Designing a minibinder for a putative pre-16S rRNA nuclease

A binder at this site must cover a patch of leucine, valine and alanine side chains while accommodating the charges around it, acidic in some places and basic in others. Burying nonpolar surface generally helps association, whereas taking water away from a charge is costly unless a partner replaces it. The target is a putative pre-16S rRNA nuclease from an Acidobacteriota bacterium.

Target sequence: MRIVGIDLGRRRIGLAMSDASATLATPWQTIAGKGVAGQVAVRIADVVRTFDDDGDEVTGLVVGLPVHLDGRPHEDAERVRTIAELLGRRLRVPVTLQDERLTSVEAESRLSERERDWRQRKARLDAAAAAVILQEYLDGRRQDPPQPDVAETGEG

Starting binder sequence: MSEEIEVVMRLLEIFRRIVAPPLPEKTFREVMRDALRNAKEKGIKSAREFLEELLKVLDKYFPPGSPGHPKAEDFKLFVEYLKRRVQ

The two are predicted to dock like this:
């Protein structure tokens, strides 16, 4: 079972993939983020569909839901919710929104435009950010998922 | 410590675990401790200012051209990336 993590930037979208046990997230790739919600959803779904590894399949998506650092709702949250809904319909998998306090898409830096290494590094960093989002979700799930003794309403 | 700083520290701890090559855990803890101390002394409460302070500490631990610098390069880049993303 594999879970895909998604960091929805305005210009770039970072993708990460879990291992088969859904314990460790790794950066997967970065794709173009421009477009309206429907175009973005199609682009992400196309990439996710390319994954098919020996009976292992994508069984869920985790999308970063932007929240301000102080916890207030972010202006981009509605767009993210819309894309997440479209993805769930297109891929027929559950989509979980993971609060993400990385609040805005950085405007492109002109400082490194002429350097191929910087462009590759930035793309890798978008995928790494998606992996951090996914890993935070997986870590929150790992608190004894098969142990009913630690029920969420359990008493201390 | 402010909630903003706590959030970015959690993200940085996760990034250290998944980046290749990872920063050694002891060094990561020392760097974060020094950055937190500096932030406390300066009254820094914002994530952006904390990350700026963290970059200064990282430059002291891993000066450009030092044998350890390649191990810190991706971590420094991610700190810079987060700084651009916060707020």
């Amino acid at each position: 079972m594999r879970i895909v993590g998604i960091d929805l930037g305005r210009r770039r979208i970072g993708l990460a993939m879990s291992d088969a046990s859904a314990t460790l997230a790794t950066p997967w790739q970065t794709i173009a983020g421009k477009g309206v919600a429907g175009q973005v959803a199609v682009r992400i779904a196309d990439v996710v569909r390319t994954f098919d590894d020996d009976g292992d399949e994508v069984t869920g998506l985790v999308v970063g839901l932007p929240v301000h650092l102080d916890g207030r709702p972010h202006e981009d949250a509605e767009r993210v919710r819309t894309i997440a809904e479209l993805l769930g319909r297109r891929l027929r998998v559950p989509v979980t929104l993971q609060d993400e306090r990385l609040t805005s898409v950085e405007a492109e830096s002109r400082l490194s435009e002429r350097e191929r290494d910087w462009r590759q590094r930035k793309a890798r960093l978008d995928a790494a950010a998606a992996a951090v989002i996914l890993q935070e979700y997986l870590d929150g799930r790992r608190q004894d998922p098969p142990q009913p003794d630690v029920a969420e309403t359990g008493e201390g | 410590m402010s909630e903003e700083i706590e959030v970015v520290m959690r993200l940085l701890e996760i990034f250290r675990r998944i980046v290749a090559p990872p920063l050694p855990e002891k060094t990561f803890r020392e760097v974060m401790r020094d950055a937190l101390r500096n932030a406390k002394e300066k009254g820094i409460k914002s994530a952006r200012e904390f990350l700026e302070e963290l970059l200064k500490v990282l430059d002291k631990y891993f000066p450009p051209g030092s044998p350890g610098h390649p191990k810190a390069e991706d971590f420094k880049l991610f700190v810079e990336y987060l700084k651009r993303r916060v707020q």

The 87-residue binder uses mainly its first and fourth helices. On helix 1, L11, I14, F15 and I18 gather around target V132, while R10 and R17 pair with target E136 and D139. Helix 4 runs past target R121, L125 and L102. Every mutation is made in the binder and judged against the template, the best design so far. However plausible, the structures and binding effects described here are computed, not measured.

1. D74S with R84Q is predicted to leave binding about unchanged. On helix 4, D74 has no stable partner, and serine only grazes target R124. R84 rests against target E106 and W118, whereas glutamine merely brushes target V105 and A107. The arginine's packing appears dispensable in this combination. The starting binder remains the template.

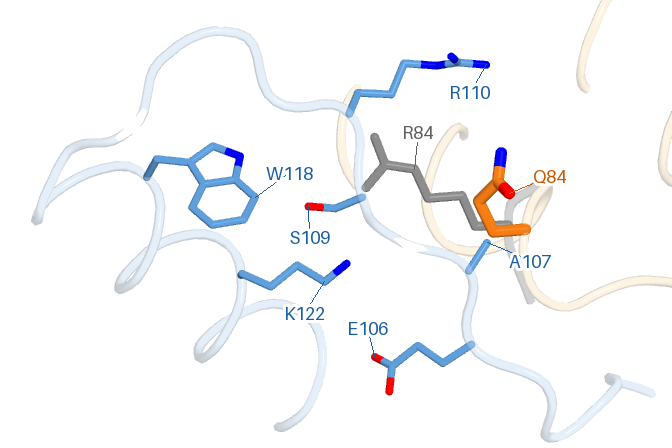
Binder R84Q near target E106, A107 and W118, with the old side chain gray, the new one orange and target residues blue. The close-ups each come from a single predicted structure, whose polar contacts are dashed; a bond that most other predictions lack is treated as absent in the text.

2. Y81W with R85Y gives a large predicted loss. In the template's helix 4, Y81 lies against target L125 and A129 and hydrogen-bonds to target D126, while R85 forms salt bridges with target D7 and E100. The mutant cannot be placed reliably on the target. Added bulk and lost charge are both possible causes.

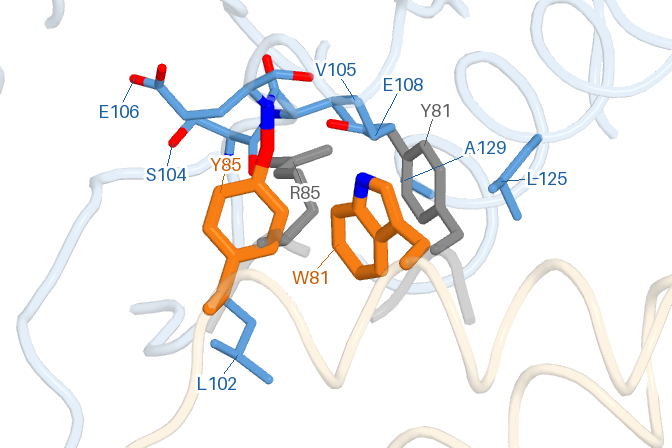
Binder R85Y and Y81W with target L102, L125 and A129.

3. Y81F is predicted to diminish binding. Phenylalanine keeps the ring against target L125 and A129, but lacks the hydroxyl and loses both the hydrogen bond and the packing with target D126. This suggests that an aromatic ring here benefits from a polar tip that can satisfy a nearby carboxylate.

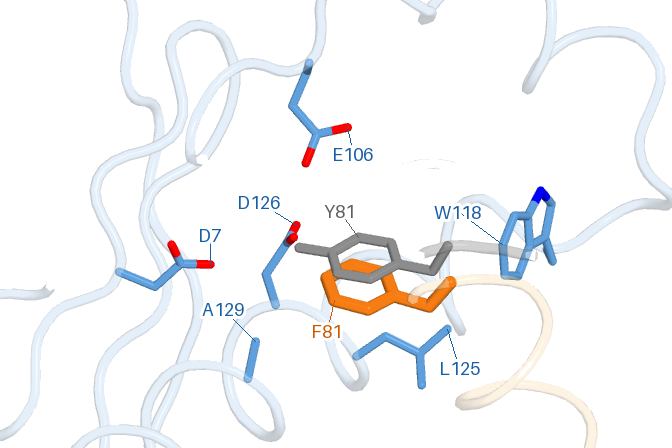
Binder Y81F beside target L125, D126 and A129.

4. R84D is computed to be unfavorable. Aspartate gains a salt bridge to target R110 but gives up the packing on target E106 and W118, and neighboring binder R85 loses its hydrogen bonds to target T103. The contacts do not settle the cause, although aspartate's poor fit to helices may contribute.

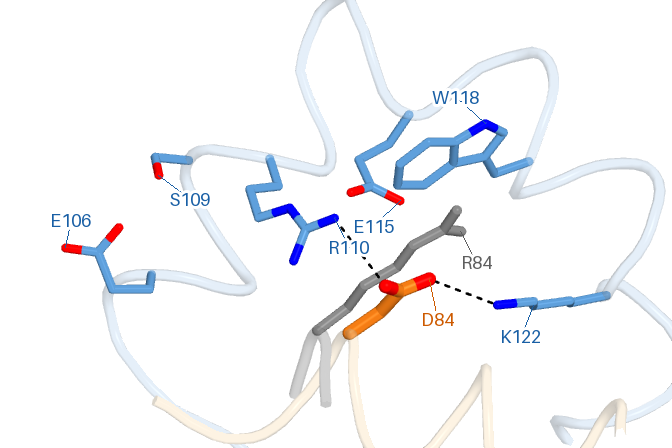
Binder R84D with target E106, R110 and W118.

5. With R10E and Y81N, the binder is predicted to bind far more weakly. No dependable bound arrangement emerges, so only the old contacts offer clues. Glutamate could repel target E136, the former partner of R10 on helix 1, and asparagine lacks the ring that covered target L125 and A129. Either mutation could be responsible.

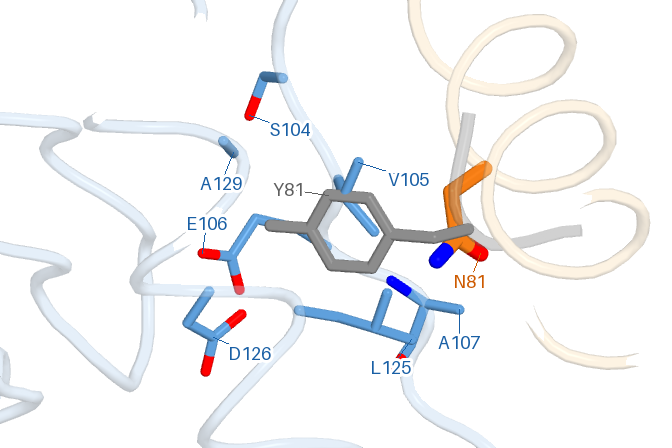
Binder Y81N near target L125, D126 and A129.

6. L11K is predicted to boost binding. Leucine at this helix 1 position touches target L102 and V132. Lysine keeps those contacts and adds salt bridges to target E100 and E136, probably because its hydrocarbon stem covers the nonpolar patch while its amino group reaches the acidic border. The gain comes even though binder R85 loses its bonds to target E100 and T103. K11 enters the template.

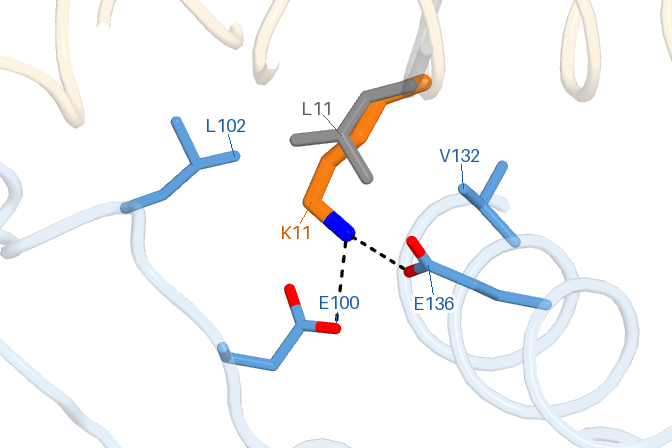
Binder L11K among target E100, L102, V132 and E136.

7. E3I with I18Y is computed to be strongly unfavorable. Position 3, at the start of helix 1, makes only glancing contact before and after. At the other end, tyrosine leaves target A131 and V132, where I18 sat, for target L24, while still touching target Q135. Binder R10, R17 and D74 lose their salt bridges. The larger ring may unseat the helix, though its effect is not isolated.

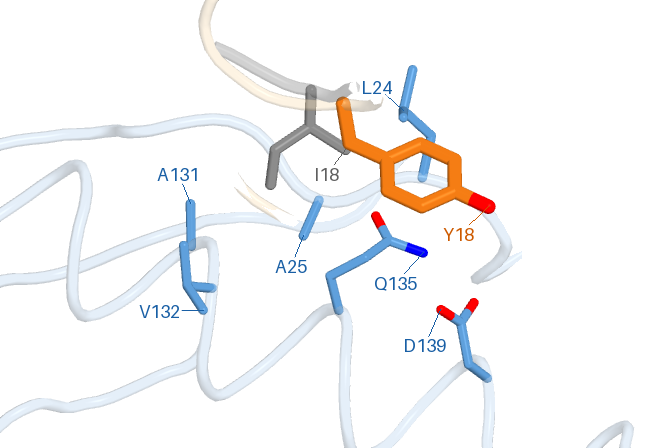
Binder I18Y with target L24, A131, V132 and Q135.

8. R17S brings a large predicted loss. Arginine reaches from helix 1 to target D139, whereas serine finds no lasting partner. Binder R10 also loses its salt bridge to target E136, and Y81 leaves target L125 and switches its hydrogen bond from target D126 to target D7. The R17 charge pair therefore seems to help position the whole binder.

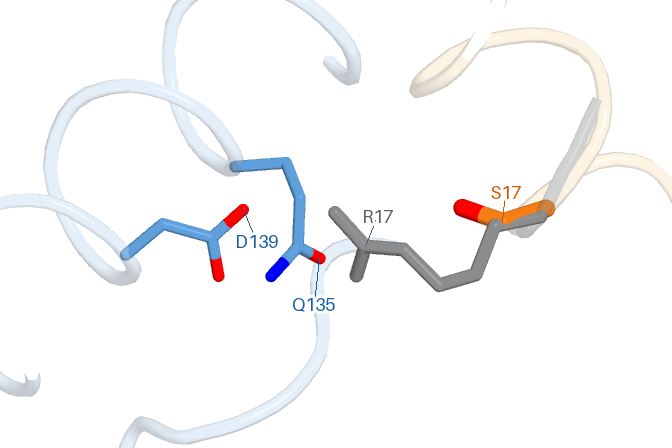
Binder R17S beside target Q135 and D139.

9. A47Y with Y81D is predicted to diminish binding sharply. On helix 3, tyrosine extends alanine's faint contact into packing against target L69 and L102. D81 keeps target L125 and pairs with target K122, but no longer meets target D126 or A129. Placing a carboxylate near target D126 may cost more than the new contacts repay, although the bulk at position 47 could also be at fault.

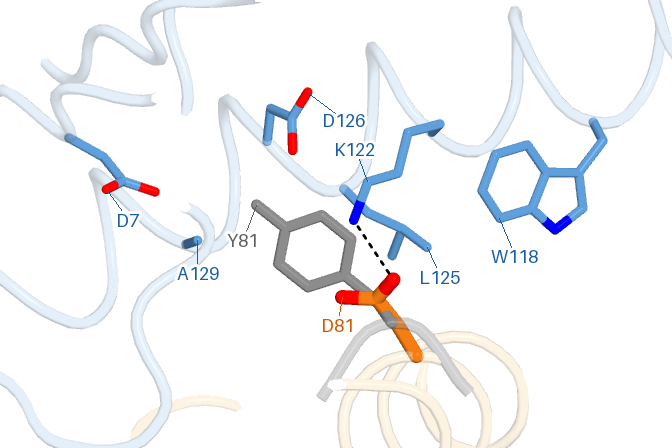
Binder Y81D with target K122, L125, D126 and A129.

10. The design carrying F15L and V86R is predicted to bind much more weakly. In the template, F15 on helix 1 covers target A128 and V132, and V86, just beyond helix 4, leans on target L69. One mutation shrinks a nonpolar side chain and the other introduces a charge, but without a trustworthy model of the complex neither can be singled out.

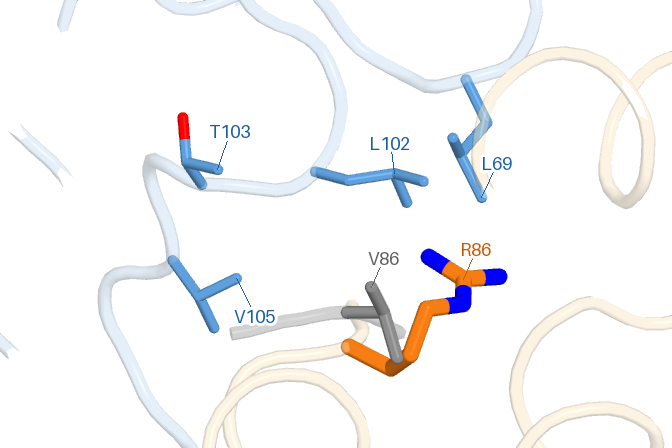
Binder V86R near target L69, L102 and T103.

11. K11N with Q87Y produces a predicted loss. Asparagine still touches target L102 and V132 but, being short and neutral, cannot replace lysine's salt bridges to target E100 and E136. At the binder's C terminus, tyrosine forfeits the hydrogen bond from Q87 to target H68. The result fits a role for the charge at position 11, though both changes may count.

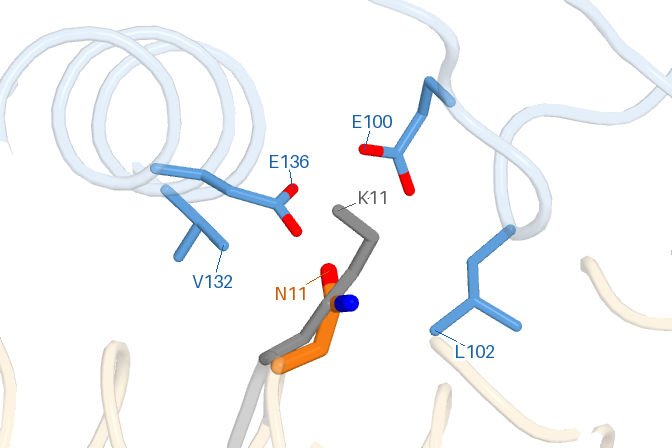
Binder K11N among target E100, L102, V132 and E136.

12. F15H with L77D is computed to be favorable. On helix 4, aspartate turns leucine's packing against target R121 into a salt bridge, a plausible match for this basic region. Histidine touches target A128 and V132 more lightly than phenylalanine did, and binder F78 now reaches target V132. Binder Y81 shifts its hydrogen bond from target D126 to target D7. The credit cannot be divided, and both mutations join K11 in the template.

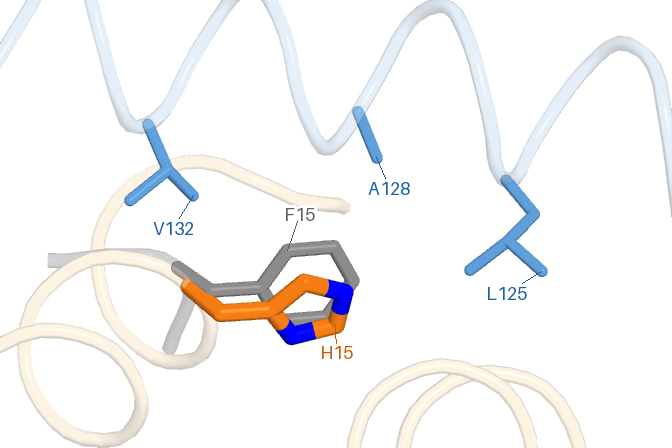
Binder F15H beside target L125, A128 and V132.

13. F78V with R84Q leads to a large predicted loss. From helix 4, F78 spans target L125, A129 and V132, whereas valine scarcely reaches even the first of these. Glutamine removes a positive charge near target R110, which should be harmless. Since R84Q was tolerated in design 1, lost nonpolar packing is the likelier cause, though the templates differ.

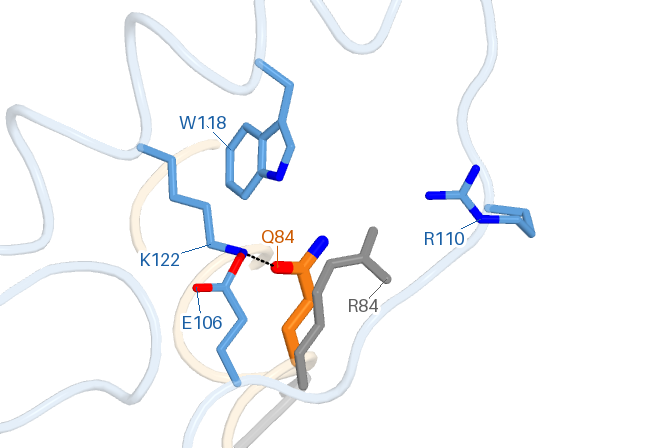
Binder R84Q with target R110, W118 and K122.

14. E4R with F78L is computed to be highly unfavorable. E4, early in helix 1, lies against target L69 in the template, and arginine reverses its charge. Leucine offers less surface than the F78 ring to target L125, A129 and V132. The mutant's placement is too uncertain to interpret, but the outcome agrees with a preference for a large side chain at position 78.

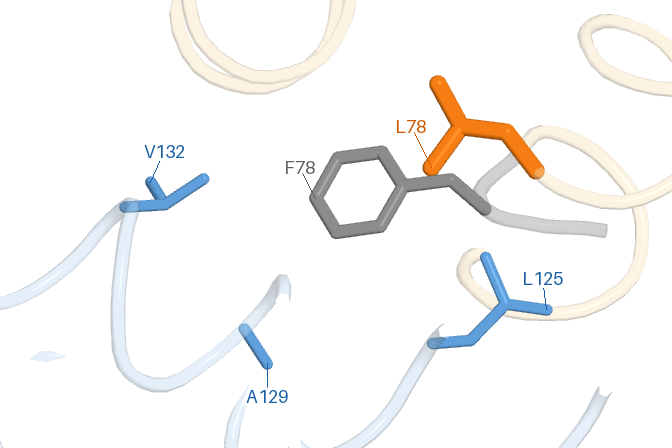
Binder F78L near target L125, A129 and V132.

15. V86A is predicted to diminish binding. Valine rests on target L69, while alanine loses that contact and only skims target L102. Binder V7 also leaves target L69, and F78 leaves target V132. New contacts from binder D77 and E80 apparently do not compensate, suggesting that valine's branched side chain helps seat this end of the binder.

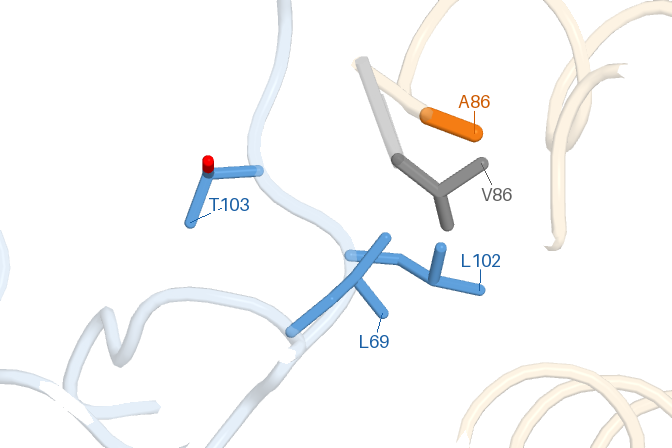
Binder V86A with target L69, L102 and T103.

16. The H15S design is predicted to bind far more weakly. Histidine only brushes target A128 and V132, and serine retains a faint touch on the latter, so the direct contacts do not explain so large an effect. Packing also shifts at binder V7, K11 and R85. Position 15 may need enough volume to support the surrounding side chains.

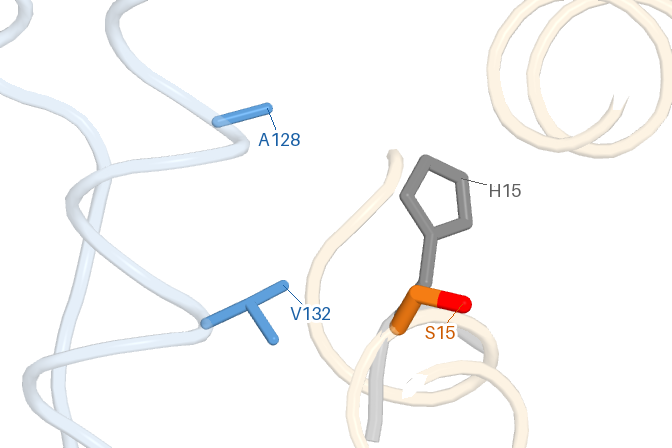
Binder H15S beside target A128 and V132.

17. E73K is computed to be unfavorable. Glutamate on helix 4 lies along target R121 and forms a salt bridge with it, whereas lysine puts a positive charge beside that arginine. Exchanging attraction for repulsion is the simplest explanation, and the return of binder R10's salt bridge to target E136 does not offset it.

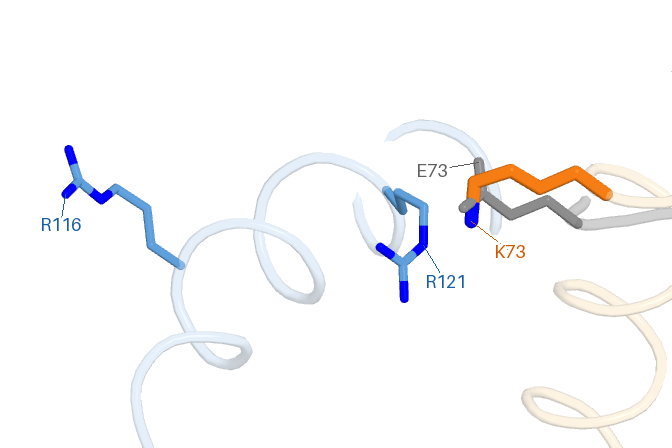
Binder E73K near target R116 and R121.

18. With Y81L and R84A, the binder is predicted to bind more tightly. Leucine gives up tyrosine's hydrogen bond to target D7 and its contact with target A129, but keeps target L125 and gains target S109. Alanine removes the positive charge beside target R110 and lightly touches target A107 and E108. Reduced repulsion, repacking and the helix-forming tendency of both residues may all contribute, and neither mutation is tested alone. Both are kept.

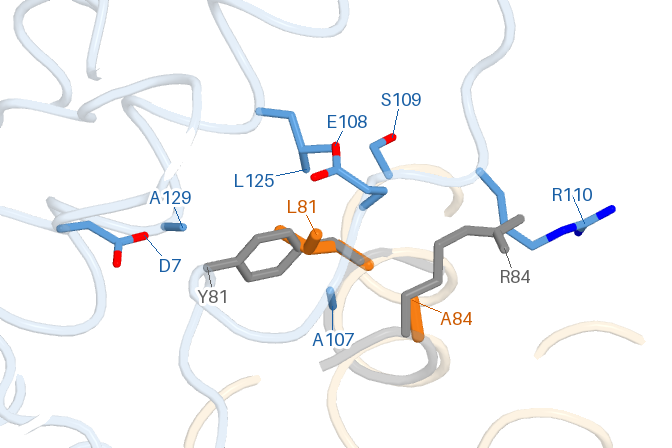
Binder Y81L and R84A with target D7, S109, R110 and L125.

The best design overall carries L11K, F15H, L77D, Y81L and R84A. It shows a large predicted gain over the starting binder, and its interface is modelled with confidence.

Final binder sequence: MSEEIEVVMRKLEIHRRIVAPPLPEKTFREVMRDALRNAKEKGIKSAREFLEELLKVLDKYFPPGSPGHPKAEDFKDFVELLKARVQ

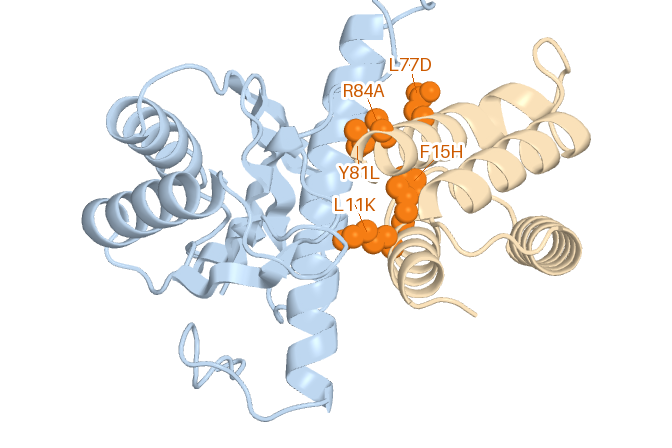
The whole final complex, with the target pale blue, the binder pale orange and side chains that differ from the start as orange spheres.

The predictions favor a binder with a nonpolar center and charges matched to each border. On helix 1, this means long, positive side chains: K11 crosses target L102 and V132 to reach target E100 and E136, and R17 pairs with target D139. On helix 4, it means acidic ones: E73 and D77 meet target R121, and D74 meets target R124. Between these borders, binder I14, I18 and a large F78 cover the surface around target V132, while V86 covers target L69.

Other preferences depend on context. Position 15 accepts a ring, either histidine or phenylalanine, but fares badly as serine. At position 81, tyrosine is favored over phenylalanine, yet its hydrogen bond is dispensable when leucine is paired with a small, neutral A84.

The predictions argue against shortening the side chains at binder positions 15, 17 and 86, placing a positive charge at 73, or putting aspartate at 84. Less certainly, because the evidence comes from paired mutations, they also discourage shrinking F78, enlarging I18, removing the charge of K11, or using tryptophan or a short polar residue at 81.